User: How does a binder grip a site where an exposed strand edge and greasy side chains lie among charged residues? The target is a CENP-V/GFA domain-containing protein from Herpotrichiellaceae.

Target: MIKGSCACGRVQYQTAAQPLGVSACHCGTCQKIAGSAFLVFADFPLEELQWTHQPPDLWKRSEIAERGFCKQCGSSMSMRYYEESDRIAMTLGTMELGGSGTAMPSIGAHIFLKEKAPWFVLPDDGAERWDEFSPRSKMSSSNGKQRDG

Starting 68-residue minibinder: QKVEFESVTVQSVPINDNLYRRYAQVKLPNGIYFNYAGIYPKGEKPPKPEDDPEVQRAAKRVLKILEQ

Predicted complex (target, then binder):
Amino acid sequence: MIKGSCACGRVQYQTAAQPLGVSACHCGTCQKIAGSAFLVFADFPLEELQWTHQPPDLWKRSEIAERGFCKQCGSSMSMRYYEESDRIAMTLGTMELGGSGTAMPSIGAHIFLKEKAPWFVLPDDGAERWDEFSPRSKMSSSNGKQRDG
Amino acid sequence: QKVEFESVTVQSVPINDNLYRRYAQVKLPNGIYFNYAGIYPKGEKPPKPEDDPEVQRAAKRVLKILEQ
């Protein structure tokens, strides 16, 4: 059982699933939300994720996706594209590590590198590198997919 | 046996002219929340989440996981 929480504990979640994938998003919106060079997401099947305390508050930047956060402490918790109704992305920094429920997660892809922070140097970590969405992360074509942010 | 839901929040998002997605966030009596998303035709009235066999099956799965 993987568990996670916001900084203050108001928003908590659990899942029996392993991550479907882990990606670091370098887009400008994710930089601003994280206050950092990028935001890392672990994708899970939506049906396998439960909120064990309060669910997050939602912010809808657009009509294609929603972002979950804790209104009490500001932690960014989740992102969900409505076209990808069978999955939810949880911010990796909110996931509890070292539990009996998971192997150590690692970043499989860096996405939206066309907007990468110029002050950050990408590590030699073996992850895929993409200027926009990776082929594995899209439920629609990259030519037609609208970006939330 | 039918699971009672303490609360349900529903959001629907259009897919196209013929279909929409309905997201149901369900609070169970034990305080746990789970989510269910289904695809439904526009022009047909789906059962309320409480009466939807797919949502009920999901609720039972969550309760079984928590018993372990």

Reply: It must cover nonpolar surface while giving buried polar groups partners. The complexes described here are computed models, and the outcomes are predictions drawn from them, not measurements.

User: What does Y33F/N35I/A37V/R61Q do to the binder?

Reply: This variant ranks far lower than the starting design, which stays the baseline. Originally, Y33 on the binder's strand 3 pairs backbones with target W51 and rests on W51 and P55. Binder N35 touches target L46, A37 lies at the fringe of the interface, and helix residue R61 forms a salt bridge with target E47. Neutral glutamine cannot keep that charge pair, but the edits come together and the variant has no reliable placement, so no single edit can be blamed.

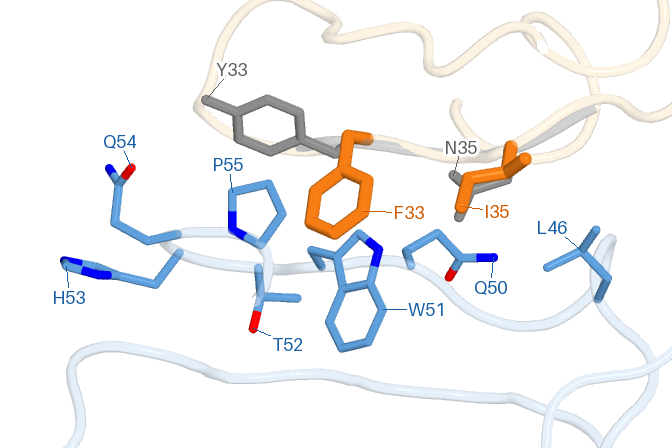
Y33F and N35I overlaid on the earlier pose near target L46, W51 and P55, with old side chains gray, new ones orange and target residues blue. Only one of the repeated predictions is pictured each time, with dashes for its possible hydrogen bonds; the text goes by what most predictions agree on, which may be fewer bonds.

User: And Y23A/Q25I/G31L/V62T?

Reply: It is predicted to bind far worse. On the binder's strand 2, Y23 lies against target R80, Y82 and S85, and Q25 against target P55. Binder G31 just reaches target W51 and H53, while V62 covers target Q50. Losing the ring at 23 plausibly leaves a hollow, but the edits are entangled and the new pose is uncertain.

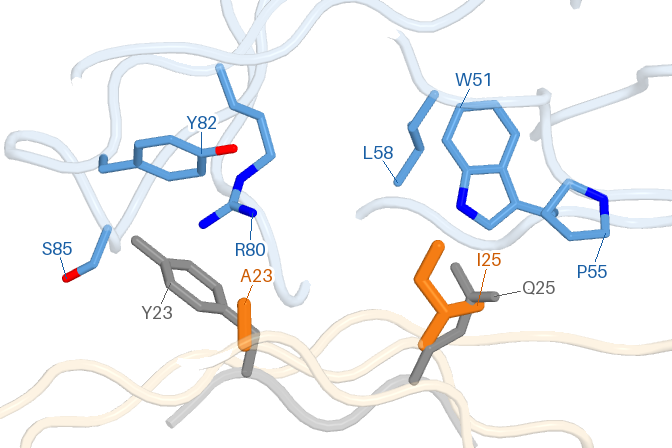
Y23A and Q25I near target P55, R80, Y82 and S85.

User: What about Q11E/N35R/R61N/V62M?

Reply: It is far inferior by the score, with no trustworthy pose. In the baseline, binder Q11 hydrogen-bonds to target Y82, N35 meets target L46 and V62 meets target Q50. The variant alters all three, removes the R61 salt bridge and puts an arginine near target R80, where like charges may repel.

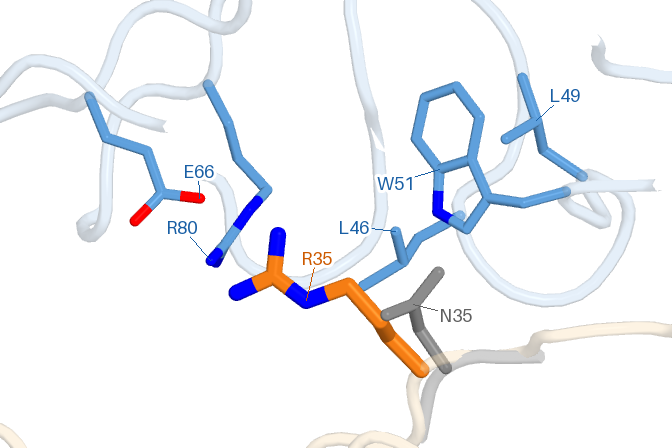
N35R overlaid on the earlier pose near target L46, W51 and R80.

User: How does R21K/F34N fare?

Reply: The pair is computed to be strongly unfavorable. Binder R21 hydrogen-bonds to target S85 and the backbone of target Y82 and E83, while binder F34 grazes target L49 and Q50. Lysine offers fewer hydrogen bonds and asparagine might weaken the fold, but no dependable complex settles this.

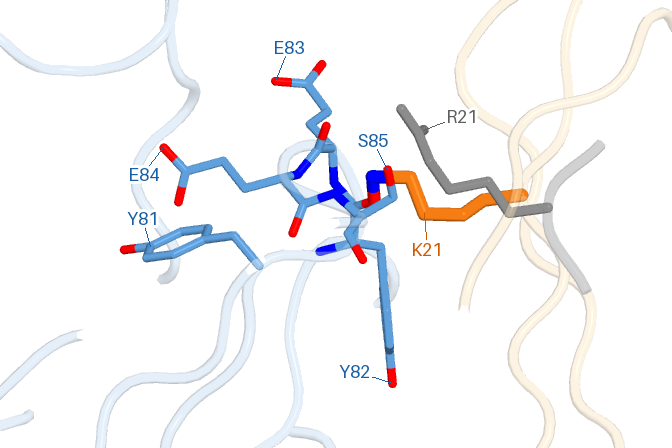
R21K near target Y82, E83 and S85.

User: Y33I alone?

Reply: It is predicted to be very harmful, and the binder's placement is unresolved. Y33 rests on target W51 and P55, both good partners for an aromatic face. Isoleucine could in principle still make the backbone bond to W51, suggesting that the flat ring matters.

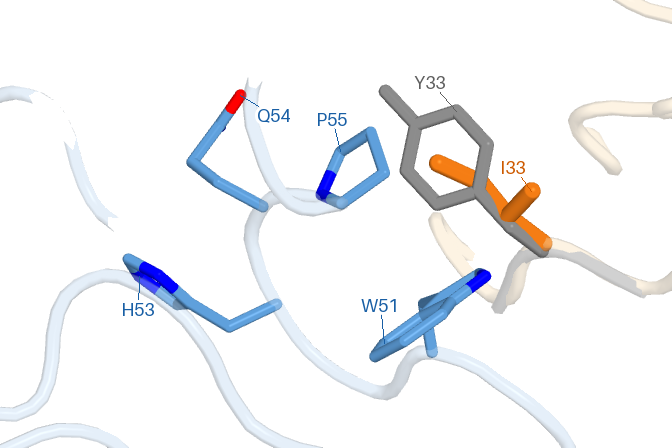
Y33I near target W51 and P55.

User: What happens with Q25K?

Reply: The variant ranks far lower and finds no convincing pose. Q25 meets target P55, whose nonpolar ring probably cannot compensate for burying a charge.

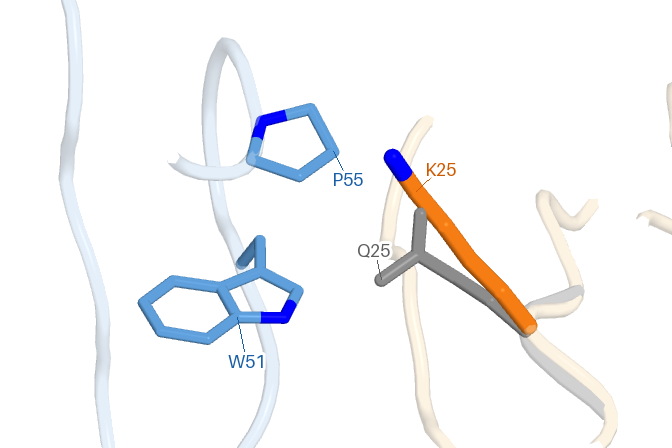
Q25K overlaid on the earlier pose near target W51 and P55.

User: And Q25L/L66Q?

Reply: This ranks higher and becomes the baseline. L25 keeps the contact with target P55 using a greasier side chain, which should suit proline's hydrocarbon ring. On the binder's helix, Q66 hydrogen-bonds to target Q14, which leucine only brushes. Either edit could supply the gain.

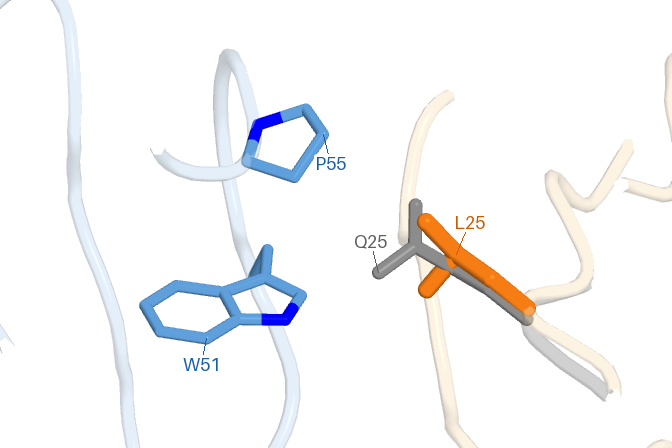
Q25L near target W51 and P55.

User: What does N35E do?

Reply: It ranks about level and is not kept. E35 still touches target L46 and gains a salt bridge with target R80. However, binder Q11 leaves target Y82 for target E66, and binder Y23 loses its hydrogen bond to the Y82 backbone, perhaps cancelling the benefit.

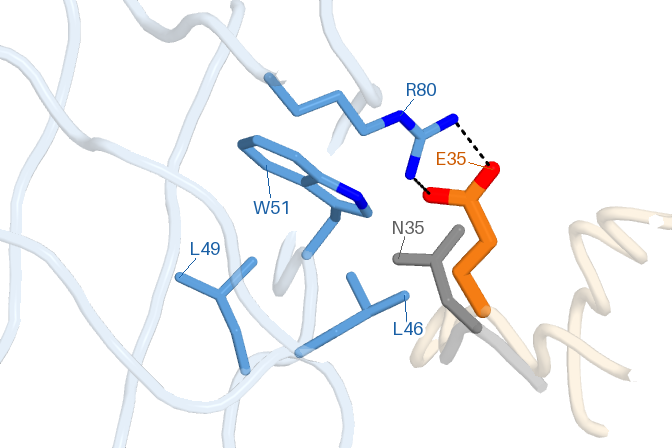
N35E near target L46 and R80.

User: R21V?

Reply: It is predicted to be harmless, but brings no gain and is not adopted. In this baseline, R21 only skims target Y82, E83 and S85, and valine skims Y82 and S85, so apparently little is lost.

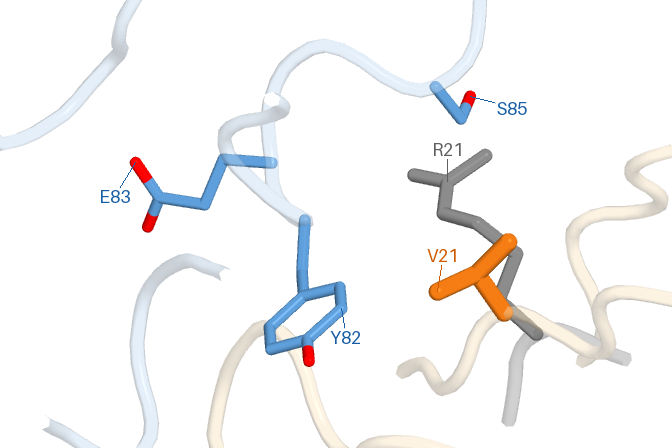
R21V near target Y82, E83 and S85.

User: How about R21I/Y23F/F34I/A37P?

Reply: That variant is predicted to bind far worse, without a credible pose. Of these positions, only 23 presses firmly on the target in the baseline, against R80, Y82 and S85. Proline lacks a backbone NH and may disrupt strand 3, which pairs with the target, though its effect is not isolated.

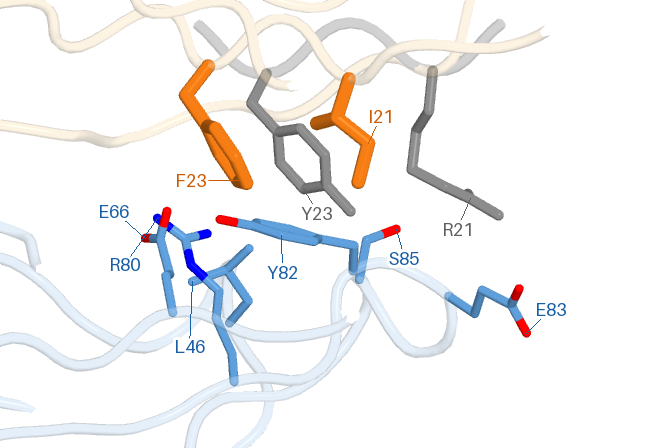
Y23F and R21I near target R80, Y82, E83 and S85.

User: And Q11L/R61T?

Reply: It is far inferior by the score, and the binder shifts. On strand 1, L11 still touches target Y82 but loses glutamine's hydrogen bond. In the baseline, R61 forms a salt bridge with target E48 and a hydrogen bond to the target's E47 backbone, whereas short threonine makes no lasting contact, which may release the helix.

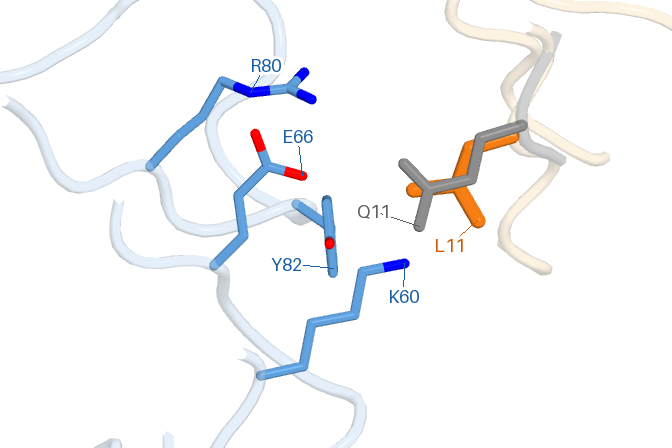
Q11L near target K60 and Y82.

User: What comes of Q11F/Y23F/N35E/I65L?

Reply: The combination is computed to be favorable, and all four edits carry forward. F11 and F23 give up hydrogen bonds to target Y82 but stay against it, E35 trades contact with target L46 for a salt bridge with target R80, and L65 grazes target Q50. Since N35E alone makes no difference, the salt bridge may pay off once positions 11 and 23 no longer depend on those hydrogen bonds, or the gain may come from the other edits.

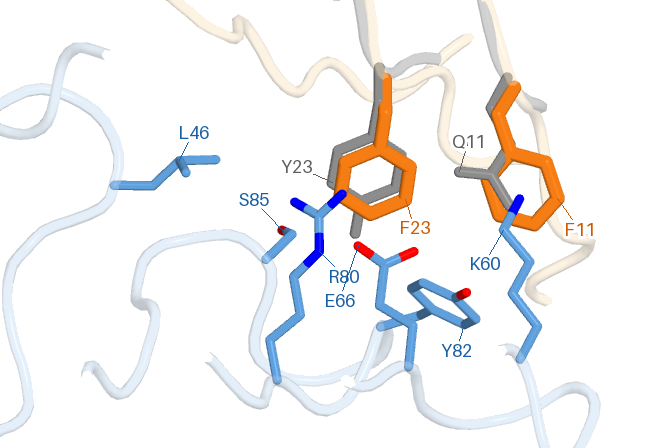
Y23F and Q11F near target R80, Y82 and S85.

User: F11W/F23Y/I32E/A37L?

Reply: It ranks far lower and cannot be placed reliably. Larger side chains at 11, 23 and 37 may crowd target Y82 and S85, while I32E puts a charge where isoleucine covers target Q50 and T52.

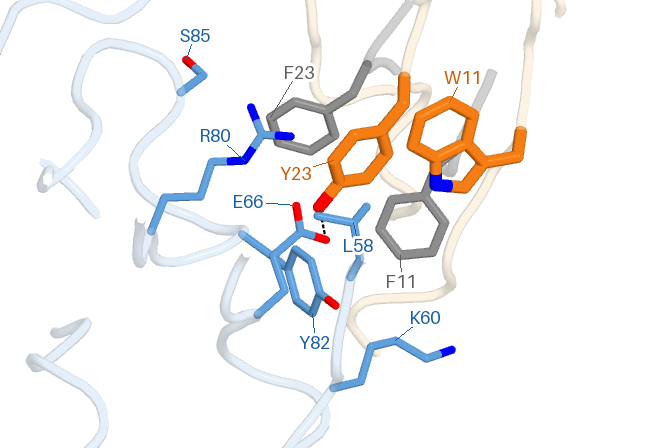
F23Y and F11W near target R80, Y82 and S85.

User: What about F23W by itself?

Reply: The edit is predicted to be harmful. Tryptophan keeps the contacts with target R80, Y82 and S85 and adds target L46. Binder R21 also gains contact with target S85, and binder E35 a hydrogen bond to target W51. These gains do not explain the decline.

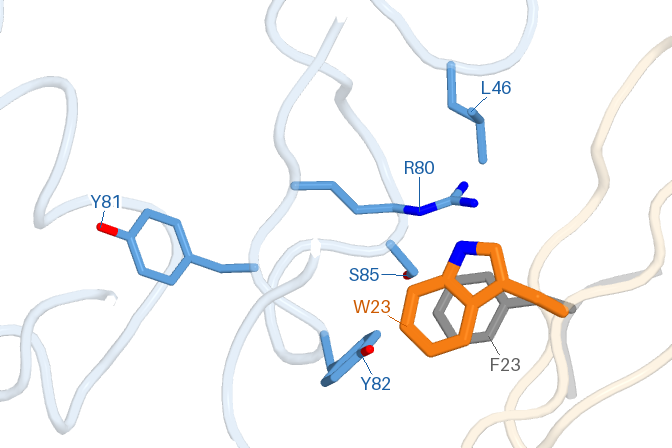
F23W near target L46, R80, Y82 and S85.

User: And Y33I/E35K?

Reply: It is computed to be highly unfavorable, with no settled pose. The ring over target W51 and P55 disappears again, and lysine probably repels target R80 where glutamate attracts it. Y33I is already very costly alone, so lysine's share is unknown.

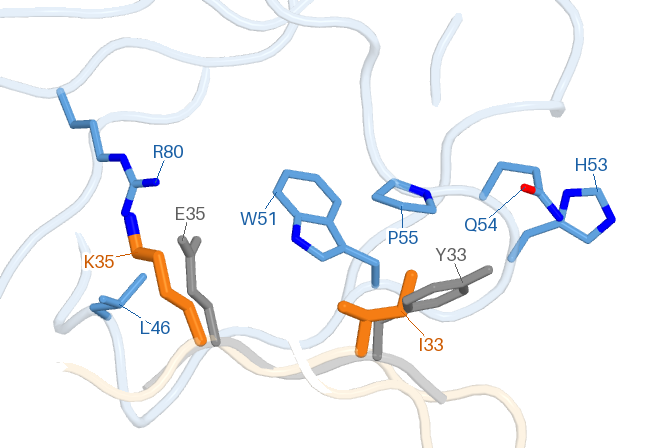
Y33I and E35K overlaid on the earlier pose near target W51, P55 and R80.

User: How does A24T fare?

Reply: It is superior by the score and joins the baseline. Neither residue touches the target consistently, so contacts offer no explanation. Threonine favors beta structure and may steady the binder's strand 2 between F23 and L25.

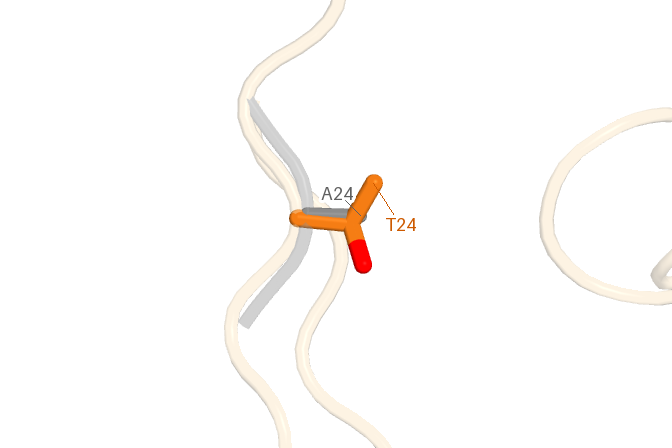
A24T, with no target residue close enough to draw.

User: What about S12T/F23Y/E35Q/K60E?

Reply: This variant ranks lower. Y23 regains the hydrogen bond to target Y82's backbone, while Q35 touches target L46 and replaces the salt bridge to target R80 with a hydrogen bond. Losing the charge pair may be costly, although binder positions 12 and 60, which lack stable target contacts, could act indirectly.

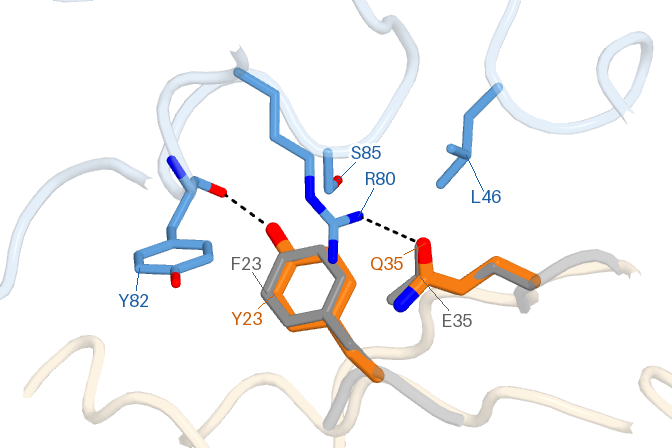
F23Y and E35Q near target L46, R80, Y82 and S85.

User: Which design ranks highest overall?

Reply: The one carrying Q11F/Y23F/A24T/Q25L/N35E/I65L/L66Q, predicted to bind far better than the start, with a confidently modelled interface: QKVEFESVTVFSVPINDNLYRRFTLVKLPNGIYFEYAGIYPKGEKPPKPEDDPEVQRAAKRVLKLQEQ

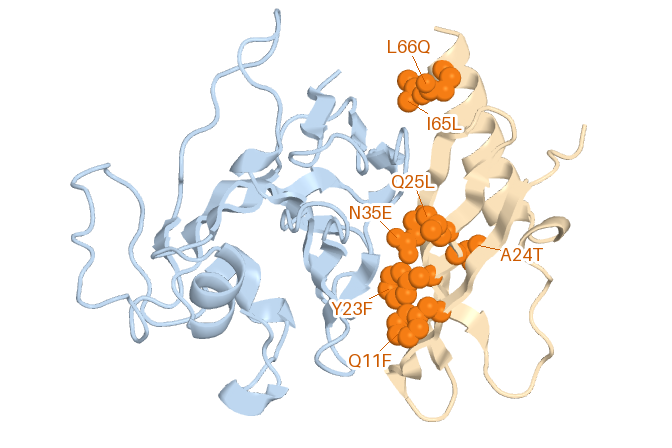
The final complex, with the target pale blue, the binder pale orange and changed side chains as orange spheres.

User: What does this target want from a binder?

Reply: The predictions favor a ring at binder position 33, covering target W51 and P55 while its backbone pairs with W51. They favor leucine at 25 against target P55, glutamine at 66 reaching target Q14, phenylalanines at 11 and 23 around target Y82, and glutamate at 35 facing target R80, though each of those gains is seen only within a group of edits. In the best model, the binder's nonpolar I32 and V62 cover target Q50, and its R61 reaches target E47 and E48. Threonine is predicted to be helpful at 24, and valine harmless at 21.

The predictions disfavor lysine at 25, isoleucine at 33 and tryptophan at 23. Combined edits also caution, less conclusively, against positive charge at 35, shortening R61 and proline in strand 3.